# What a nanobody needs to hold the KEOPS subunit SPAC4H3.13

The target is the EKC/KEOPS complex subunit SPAC4H3.13 from Schizosaccharomyces, and the binder is a nanobody.

Target sequence: MSEMIVLPHKVTVKVPLASRVDAERCLQVLAPDRELKEELVQRNLFVDDNYLVVNYSCSSARMTRVTVNSLFENLYLIIDTMHELSSL

Starting binder sequence: EVQLVESGGGLVQPGGSLRLSCTTSTSVLSIAGSGWYRQAPGKQRELVASIFSDGDTDYADSMKGRFTISRDNARNTVFLEMNNLTTEDTAVYYCNALIMIREGHFELYWGQGTQVTVSS

Co-folded model of the target and the binder:
């Protein structure tokens, strides 16, 4: 307990893109940031086929809602910038 | 399989109103967030409005005051009310939603689109 950070709430988000290339581009846009407090949230991103997969480990259920909302806001901006909607 | 189904599109005269609906094809645990986009022929797809799990909304500047996004969590449905329509609003309208399909698992889905035509 004492000094160890415990992040027991796990969340997976899958985002389909038009292609693997588009999913990799989306990953590159997302990966550099989001230095969230490591004690509250850890994030892992990877591409699986045409999907961007985002895994979160969170300190609480509240934090899971915060991180998922934040991801949706970021996807929103990325989608608008990439103009990817026509291929779905 | 979960699908998003748009409805409520059609032909309307200038100055008229339409209400678009976006509903899941099957029961889902929740919708974390949703948005409406539109694409006119020969144009780039553009954001119209978004709504988040806490009920906060965001609108493209040109849509403010005329369009309203809302949600009914009990029916897993997202609405777009469009008022005072002009020919410039003619487009295919698409919804998306970030959906919890099972505990701790979210996936982003897109609808197939519904045509809105504003013409006299």
């Amino acid at each position: 307990m004492s000094e160890m950070i415990v992040l027991p709430h796990k969340v997976t988000v899958k985002v389909p893109l038009a292609s693997r290339v588009d999913a990799e581009r989306c990953l590159q846009v997302l990966a550099p940031d989001r230095e969230l407090k490591e004690e509250l949230v850890q994030r892992n991103l990877f591409v699986d086929d045409n999907y961007l997969v985002v895994n979160y480990s969170c300190s609480s259920a509240r934090m899971t809602r915060v991180t998922v909302n934040s991801l949706f806001e970021n996807l929103y901006l990325i989608i608008d910038t990439m103009h990817e909607l026509s291929s779905l | 399989e979960v699908q998003l189904v748009e409805s409520g599109g059609g032909l309307v005269q200038p100055g008229g109103s339409l209400r678009l609906s976006c509903t899941t094809s099957t029961s889902v645990l929740s919708i974390a967030g949703s948005g409406w986009y539109r694409q006119a022929p020969g144009k780039q797809r553009e954001l119209v409005a978004s709504i988040f799990s806490d009920g906060d909304t965001d609108y493209a500047d040109s849509m403010k005051g005329r369009f309203t996004i809302s949600r009914d969590n009990a029916r897993n449905t997202v609405f777009l009310e469009m008022n005072n329509l002009t020919t410039e609003d003619t487009a295919v309208y698409y919804c998306n939603a970030l959906i919890m399909i099972r505990e701790g698992h979210f996936e982003l889905y897109w609808g197939q689109g519904t045509q809105v035509t504003v013409s006299s």

Every structure and every binding outcome below comes from a structure prediction model; none has been measured.

## 1. L98E

Does L98E, a mutation in the binder's CDR3, make the nanobody stick better to the target?

Result: No, predicted binding gets far worse, and the starting design stays the running best. L98 rests against the target's F72. E98 instead hydrogen-bonds to H9 and T64 and touches A61, in a different pose. Probably a charged side chain is a poor partner for F72's greasy ring.

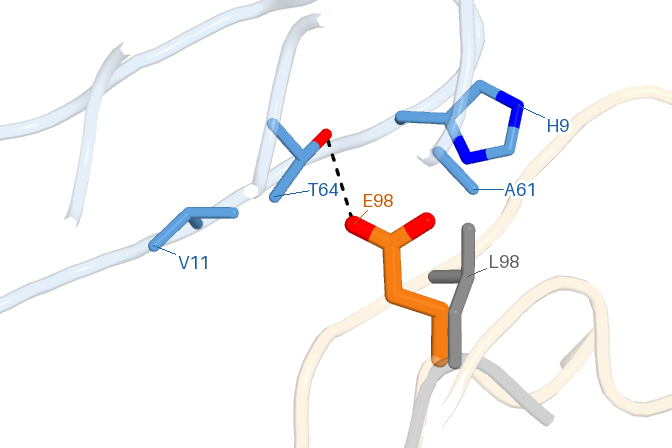
Close-up of L98E, old binder laid onto the new pose, with the old side chain gray, the new one orange and target residues H9, V11, A61 and T64 blue. The close-ups each come from a single predicted structure, whose polar contacts are dashed; some don't hold up in repeat predictions, and the text doesn't count them.

## 2. L98R

The same CDR3 position now takes the opposite charge. Up, down or flat: predicted binding after L98R?

Result: Down, by a wide margin in the prediction, so the running best is unchanged. The model settles on no reliable placement for R98, so no new contacts can be read. What is at stake is the old contact between L98 and F72. Since either charge fares badly here, the likely problem is charge itself, not its sign.

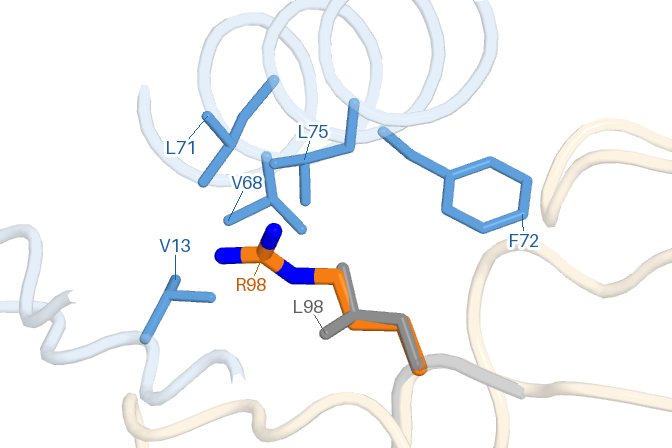
Close-up of L98R, laid onto the earlier design's pose, with target residues V13, V68, L71, F72 and L75.

## 3. F52W, S53T and F106G

Two mutations fall in CDR2 and one in CDR3. How would you characterise their joint impact on the bound state?

Result: The bound state is strongly destabilised, according to the model, and the running best stands. Beforehand, F52 lies against F72 and E73, S53 has no steady contact, and F106 nestles among V11, V13 and V68 while its backbone pairs with T12 and K14. Afterwards no trustworthy pose emerges. Glycine has no side chain to fill that greasy site, which may matter, but the three mutations can't be separated.

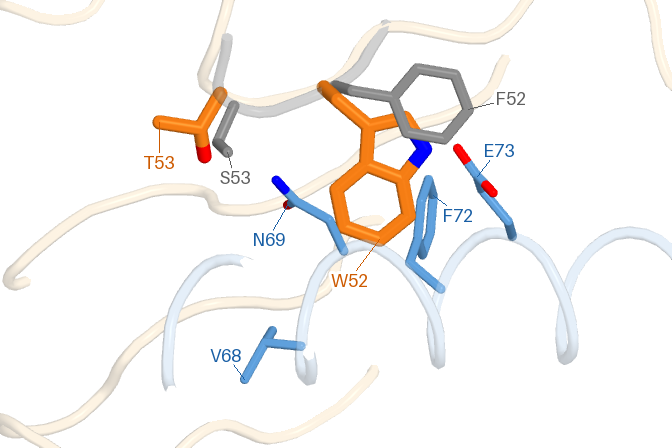
Close-up of F52W and S53T, laid onto the earlier design's pose, with target residues V68, N69, F72 and E73.

## 4. F106L

What does F106L, alone in CDR3, do to the binding of the nanobody?

Result: It enhances predicted binding, and L106 joins the running best. The listed contacts are the same before and after: the side chain meets V11, V13 and V68, and the backbone bonds with T12 and K14. The gain is therefore not explained by new partners. Leucine's smaller, flexible side chain may simply suit this greasy site better than a flat ring.

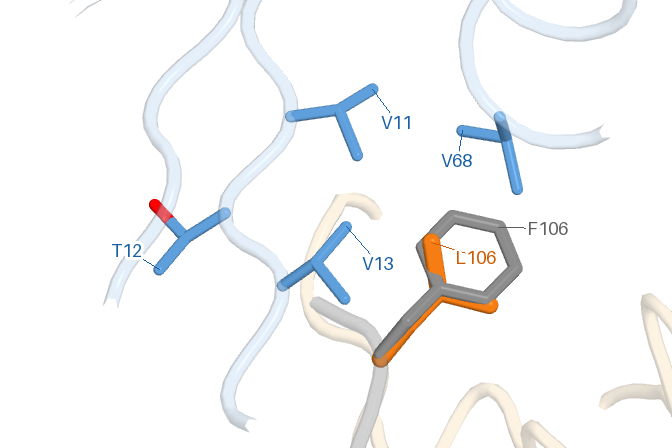
Close-up of F106L, with target residues V11, T12, V13 and V68.

## 5. L98F

With L106 in place, L98 touches V13 as well as F72. Does L98F make the binder stick better?

Result: No, predicted binding becomes far worse, and the mutation is dropped. F98 keeps V13 and F72 and adds L75 and Y76, yet L106 loses its touch on V68. More contact does not mean a better prediction here. Perhaps the bulkier ring crowds its neighbour.

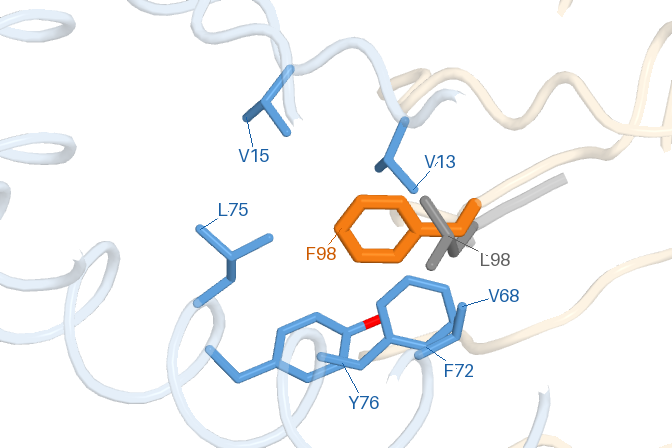
Close-up of L98F, with target residues V13, V15, V68, F72, L75 and Y76.

## 6. A32G, G33T and H105R

Two mutations sit in CDR1 and the third in CDR3. Up, down or flat: predicted binding after all three?

Result: Down, and far down in the model, so the running best remains. A32 grazes V68 and N69, G33 grazes F72, and H105 sits against T12; their replacements hold no steady contact. The pose also shifts, costing F52 its contact with F72 and L108 its contact with V15. The contacts fit the decline, but they don't say which mutation starts it.

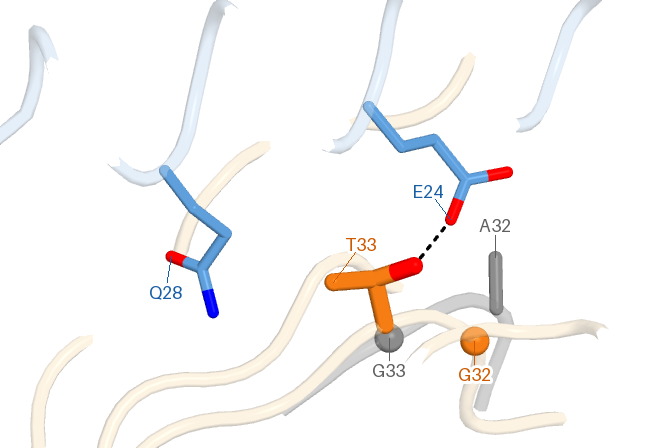
Close-up of A32G and G33T, old binder laid onto the new pose, with target residues E24 and Q28.

## 7. S53I, H105I and L108F

One mutation is in CDR2 and two are in CDR3. How would you characterise the impact of this trio on the bound state?

Result: The bound state is heavily destabilised in the prediction, and none of the three is kept. Yet I53 gains R65, V68 and N69, with a backbone hydrogen bond to N69. I105 still meets T12. F108 keeps its backbone bond with K14 and its contact with V15, and adds F72 and L75. These contacts do not explain the drop.

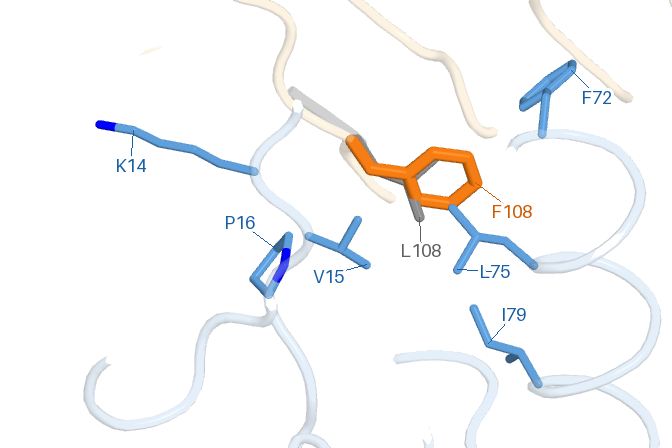
Close-up of L108F, with target residues K14, V15, P16, F72, L75 and I79.

## 8. A32L, D58W and E107I

The mutations are spread over CDR1, CDR2 and CDR3. What do they do, together, to binding?

Result: They impair predicted binding, and the running best is retained. D58 has a mixed role: it hydrogen-bonds to Y76 but sits near E73, which carries the same charge. W58 has no steady contact at all. E107 lies along K14, while I107 only grazes it, and L32 touches little. Losing polar partners may contribute, though no single mutation can be blamed.

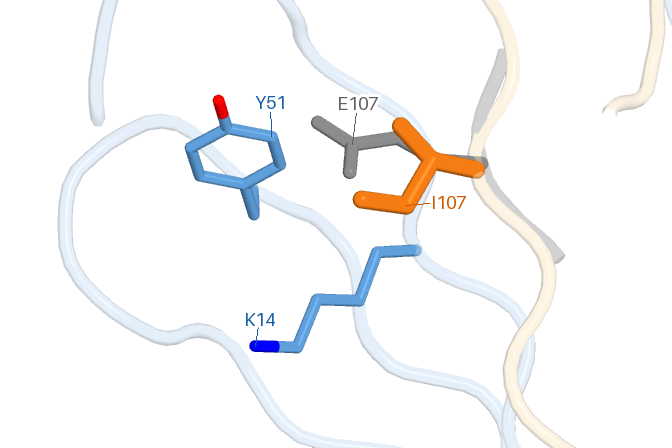
Close-up of E107I, with target residues K14 and Y51.

## 9. D58I, L98W and L106T

One CDR2 mutation joins two in CDR3. Does this set make the binder stick better to the target?

Result: No, the model expects much worse binding, and the running best holds. It finds no dependable pose, so the new contacts stay unknown. At risk are D58's hydrogen bond to Y76, L98's contacts with V13 and F72, and L106's place among V11, V13 and V68. Threonine is more polar than leucine, which may not suit that last site.

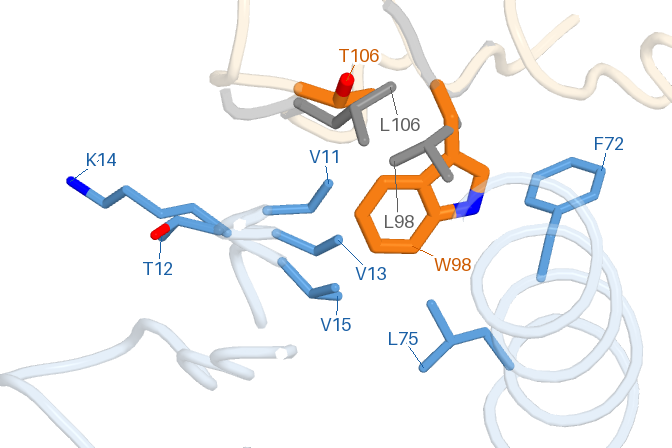
Close-up of L98W and L106T, laid onto the earlier design's pose, with target residues V11, T12, V13, K14, V15, F72 and L75.

## 10. L108V

Consider one CDR3 mutation by itself. Up, down or flat: predicted binding after L108V?

Result: Down, in the model's estimate, and leucine stays at 108 in the running best. V108 keeps both the backbone bond with K14 and the contact with V15. Nearby, L98 gains V68 while L106 loses it. Valine is smaller than leucine, so it may fill the space less well.

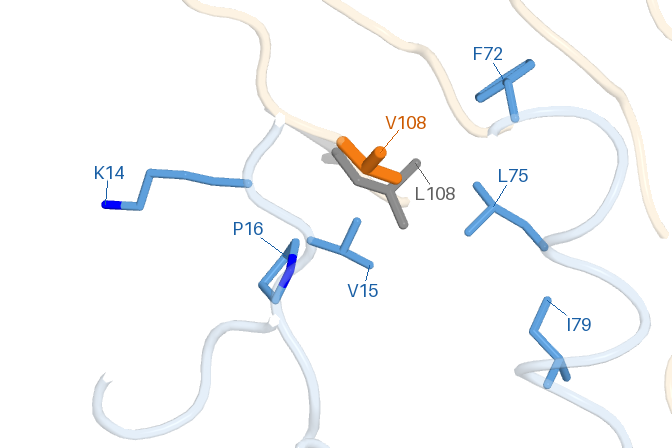
Close-up of L108V, with target residues K14, V15, P16, F72, L75 and I79.

## 11. D58K, L98I and L108F

Here a CDR2 charge is reversed and two CDR3 side chains change. How would you characterise the impact on the bound state?

Result: The bound state is destabilised, the model predicts, and the running best does not move. K58 does form a salt bridge with E73, and F108 adds F72 and L75. G35 and N96 both gain hydrogen bonds to Y76. Against that, I98 trades V13 for V68, and H105 loses T12. The gains look larger than the losses, so the contacts leave this result unexplained.

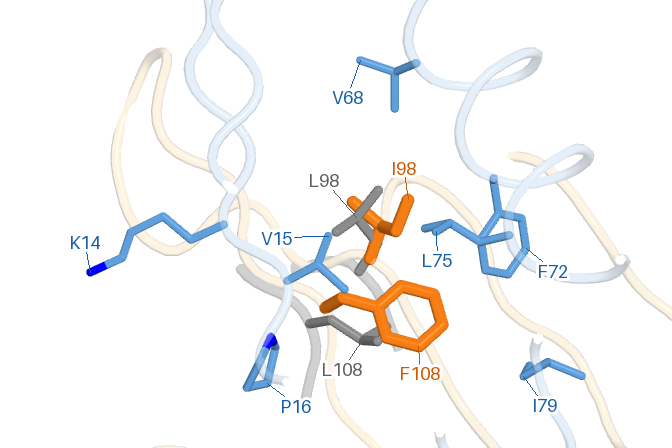
Close-up of L98I and L108F, with target residues K14, V15, P16, V68, F72, L75 and I79.

## 12. A32M, S50I and L108D

CDR1, CDR2 and CDR3 each take one mutation. What do the three do to the binding of the nanobody?

Result: They impair it severely, by prediction, and the running best carries on. No reliable pose appears. Before the change, S50 touches Y76 and L108 rests on V15. Aspartate places a charge where a greasy side chain sat, a plausible handicap, but the other two mutations may share the blame.

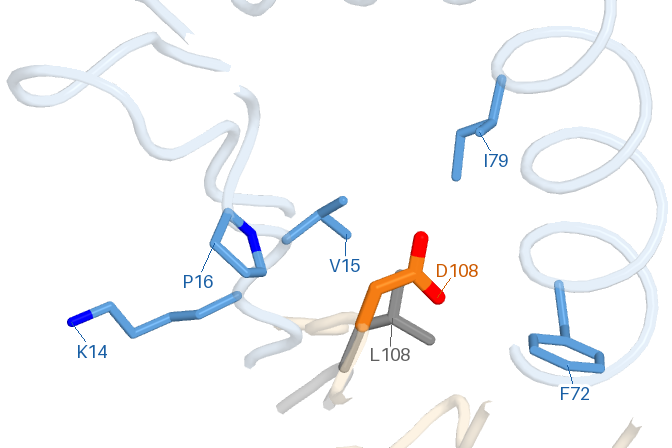
Close-up of L108D, laid onto the earlier design's pose, with target residues K14, V15, P16, F72 and I79.

## 13. L108W

Does L108W, the largest side chain tried at this CDR3 position, make the binder stick better?

Result: No, predicted binding is far worse, and L108 remains in the running best. W108 keeps K14 and V15 and reaches F72, L75, Y76 and I79. G35 and N96 also gain hydrogen bonds to Y76, while H105 loses T12. Tryptophan may be too bulky for its surroundings, whatever it touches.

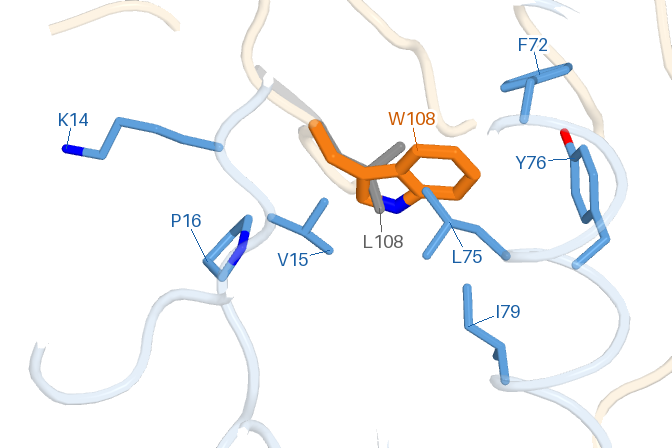
Close-up of L108W, with target residues K14, V15, P16, F72, L75, Y76 and I79.

## 14. D58K, H105I and L108F

One CDR2 mutation meets two in CDR3. Up, down or flat: predicted binding after this trio?

Result: Up, in the prediction, and all three mutations enter the running best. K58 replaces an uneasy neighbour of E73 with a salt bridge to it. F108 keeps K14 and V15 and adds F72, Y76 and I79. Y37 gains a hydrogen bond to D80, and G35's backbone gains one to Y76. I105 now only grazes T12, and L106 loses V68. Opposite charges attract, which probably helps at 58, but the trio shares the credit.

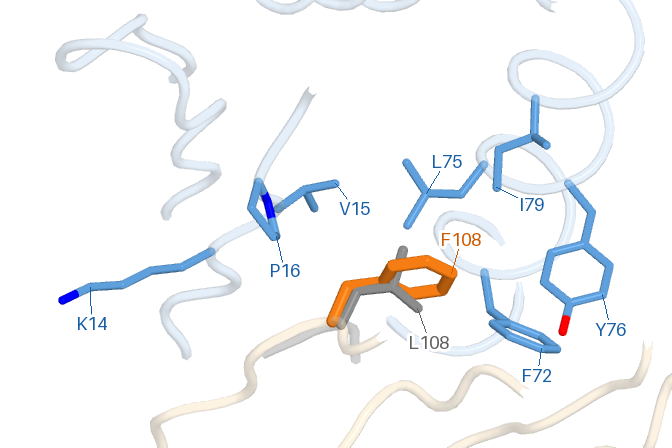
Close-up of L108F, with target residues K14, V15, P16, F72, L75, Y76 and I79.

## 15. F52T, L98F and I99V

The new running best takes one CDR2 mutation and two in CDR3. How would you characterise the impact on the bound state?

Result: The bound state is destabilised, as modelled, and the mutations are set aside. F52 touches N69, F72 and E73; T52 keeps only N69. F98 adds V13 and L75 to F72, but F108 loses F72. Position 99 has no steady contact either way. A new salt bridge from D54 to R65 does not rescue the design. Threonine's lack of an aromatic ring may cost contact with F72.

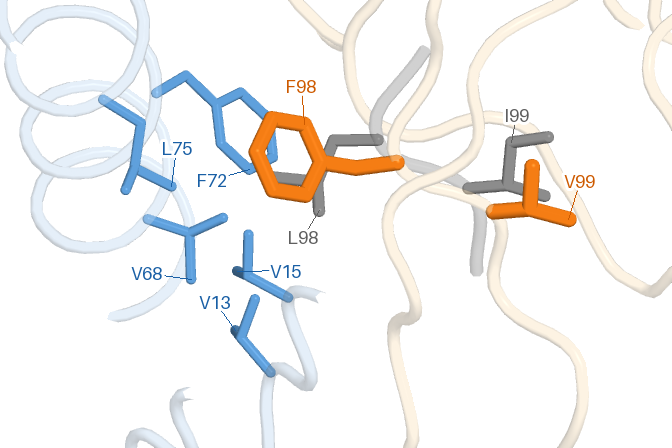
Close-up of L98F and I99V, with target residues V13, V15, V68, F72 and L75.

## 16. G33I, G35M and N96V

Two CDR1 glycines gain side chains, and a CDR3 asparagine loses its polarity. What does this do to binding?

Result: It impairs predicted binding badly, and the running best is kept. The pose is different: I33 and M35 now lie against L85, with I33 also on T81. G35's backbone bond to Y76 is gone, as are N96's hydrogen bond and contact with that tyrosine. Valine's side chain cannot hydrogen-bond, which may contribute, but the added bulk in CDR1 could matter equally.

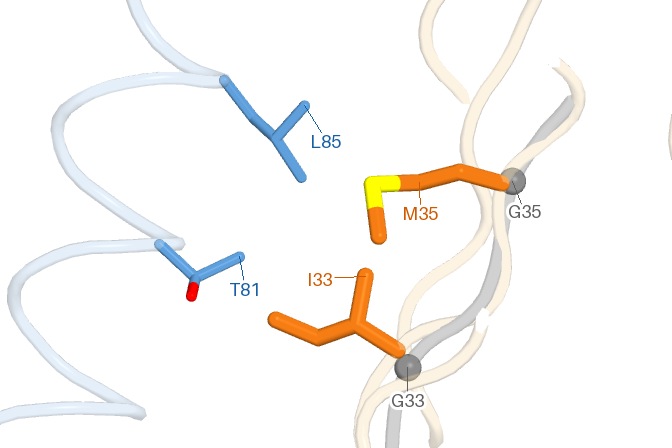
Close-up of G33I and G35M, old binder laid onto the new pose, with target residues T81 and L85.

## 17. L98F

This CDR3 mutation is now tried alone, with F108 beside it. Does it make the binder stick better to the target?

Result: No, the model predicts worse binding, and L98 stays. F98 adds V13 and L75 to F72, and L106 gains V11. Meanwhile Y37 gives up its hydrogen bond to D80 for one to the backbone of Y76. Again, extra contacts accompany a poorer prediction; crowding by the larger ring is one possible reason.

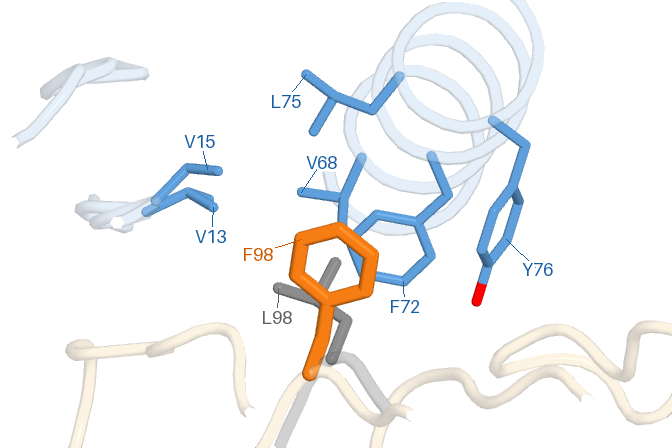
Close-up of L98F, with target residues V13, V15, V68, F72, L75 and Y76.

## The design that stands

The overall best is the design from step 14, carrying D58K, H105I, F106L and L108F. It is predicted to bind far better than the start, with a confidently modelled interface.

Final binder sequence: EVQLVESGGGLVQPGGSLRLSCTTSTSVLSIAGSGWYRQAPGKQRELVASIFSDGDTKYADSMKGRFTISRDNARNTVFLEMNNLTTEDTAVYYCNALIMIREGILEFYWGQGTQVTVSS

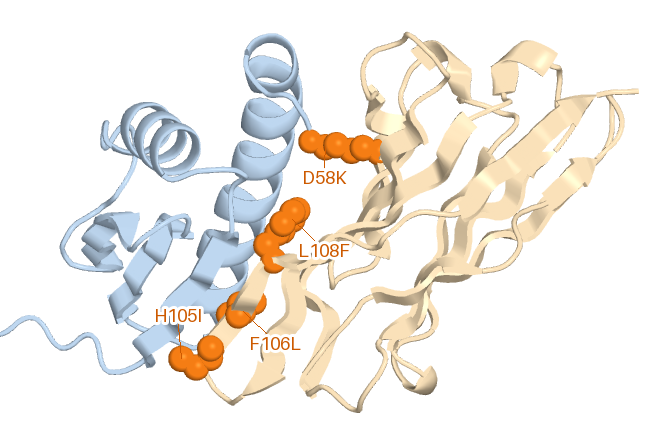
The whole final complex, target pale blue and binder pale orange, with the side chains that differ from the start as orange spheres.

## What this target wants from a binder

The predictions favor a CDR3 that runs along the target's strand, with the backbones of G104, L106 and F108 bonding to T12 and K14. Around that, they favor greasy side chains of the right size. Leucine is preferred to phenylalanine at 106. At 98, leucine beats glutamate, arginine and phenylalanine when each is tested alone; isoleucine and tryptophan appear only in losing groups.

At 108, valine and tryptophan each lose to leucine. Phenylalanine belongs to the best design, but also to two losing trios, so its own effect is open. So is that of lysine at 58, whose salt bridge with E73 appears in one winning trio and one losing one.

Keeping F52 against F72, and S50, N96 and the framework's Y37 and L47 around Y76, looks sensible. Small residues in CDR1 also look safer, though changes there were only tried in groups. Above all, avoid charge at 98, and don't count contacts as proof: several mutations here gain them and are still predicted to bind worse.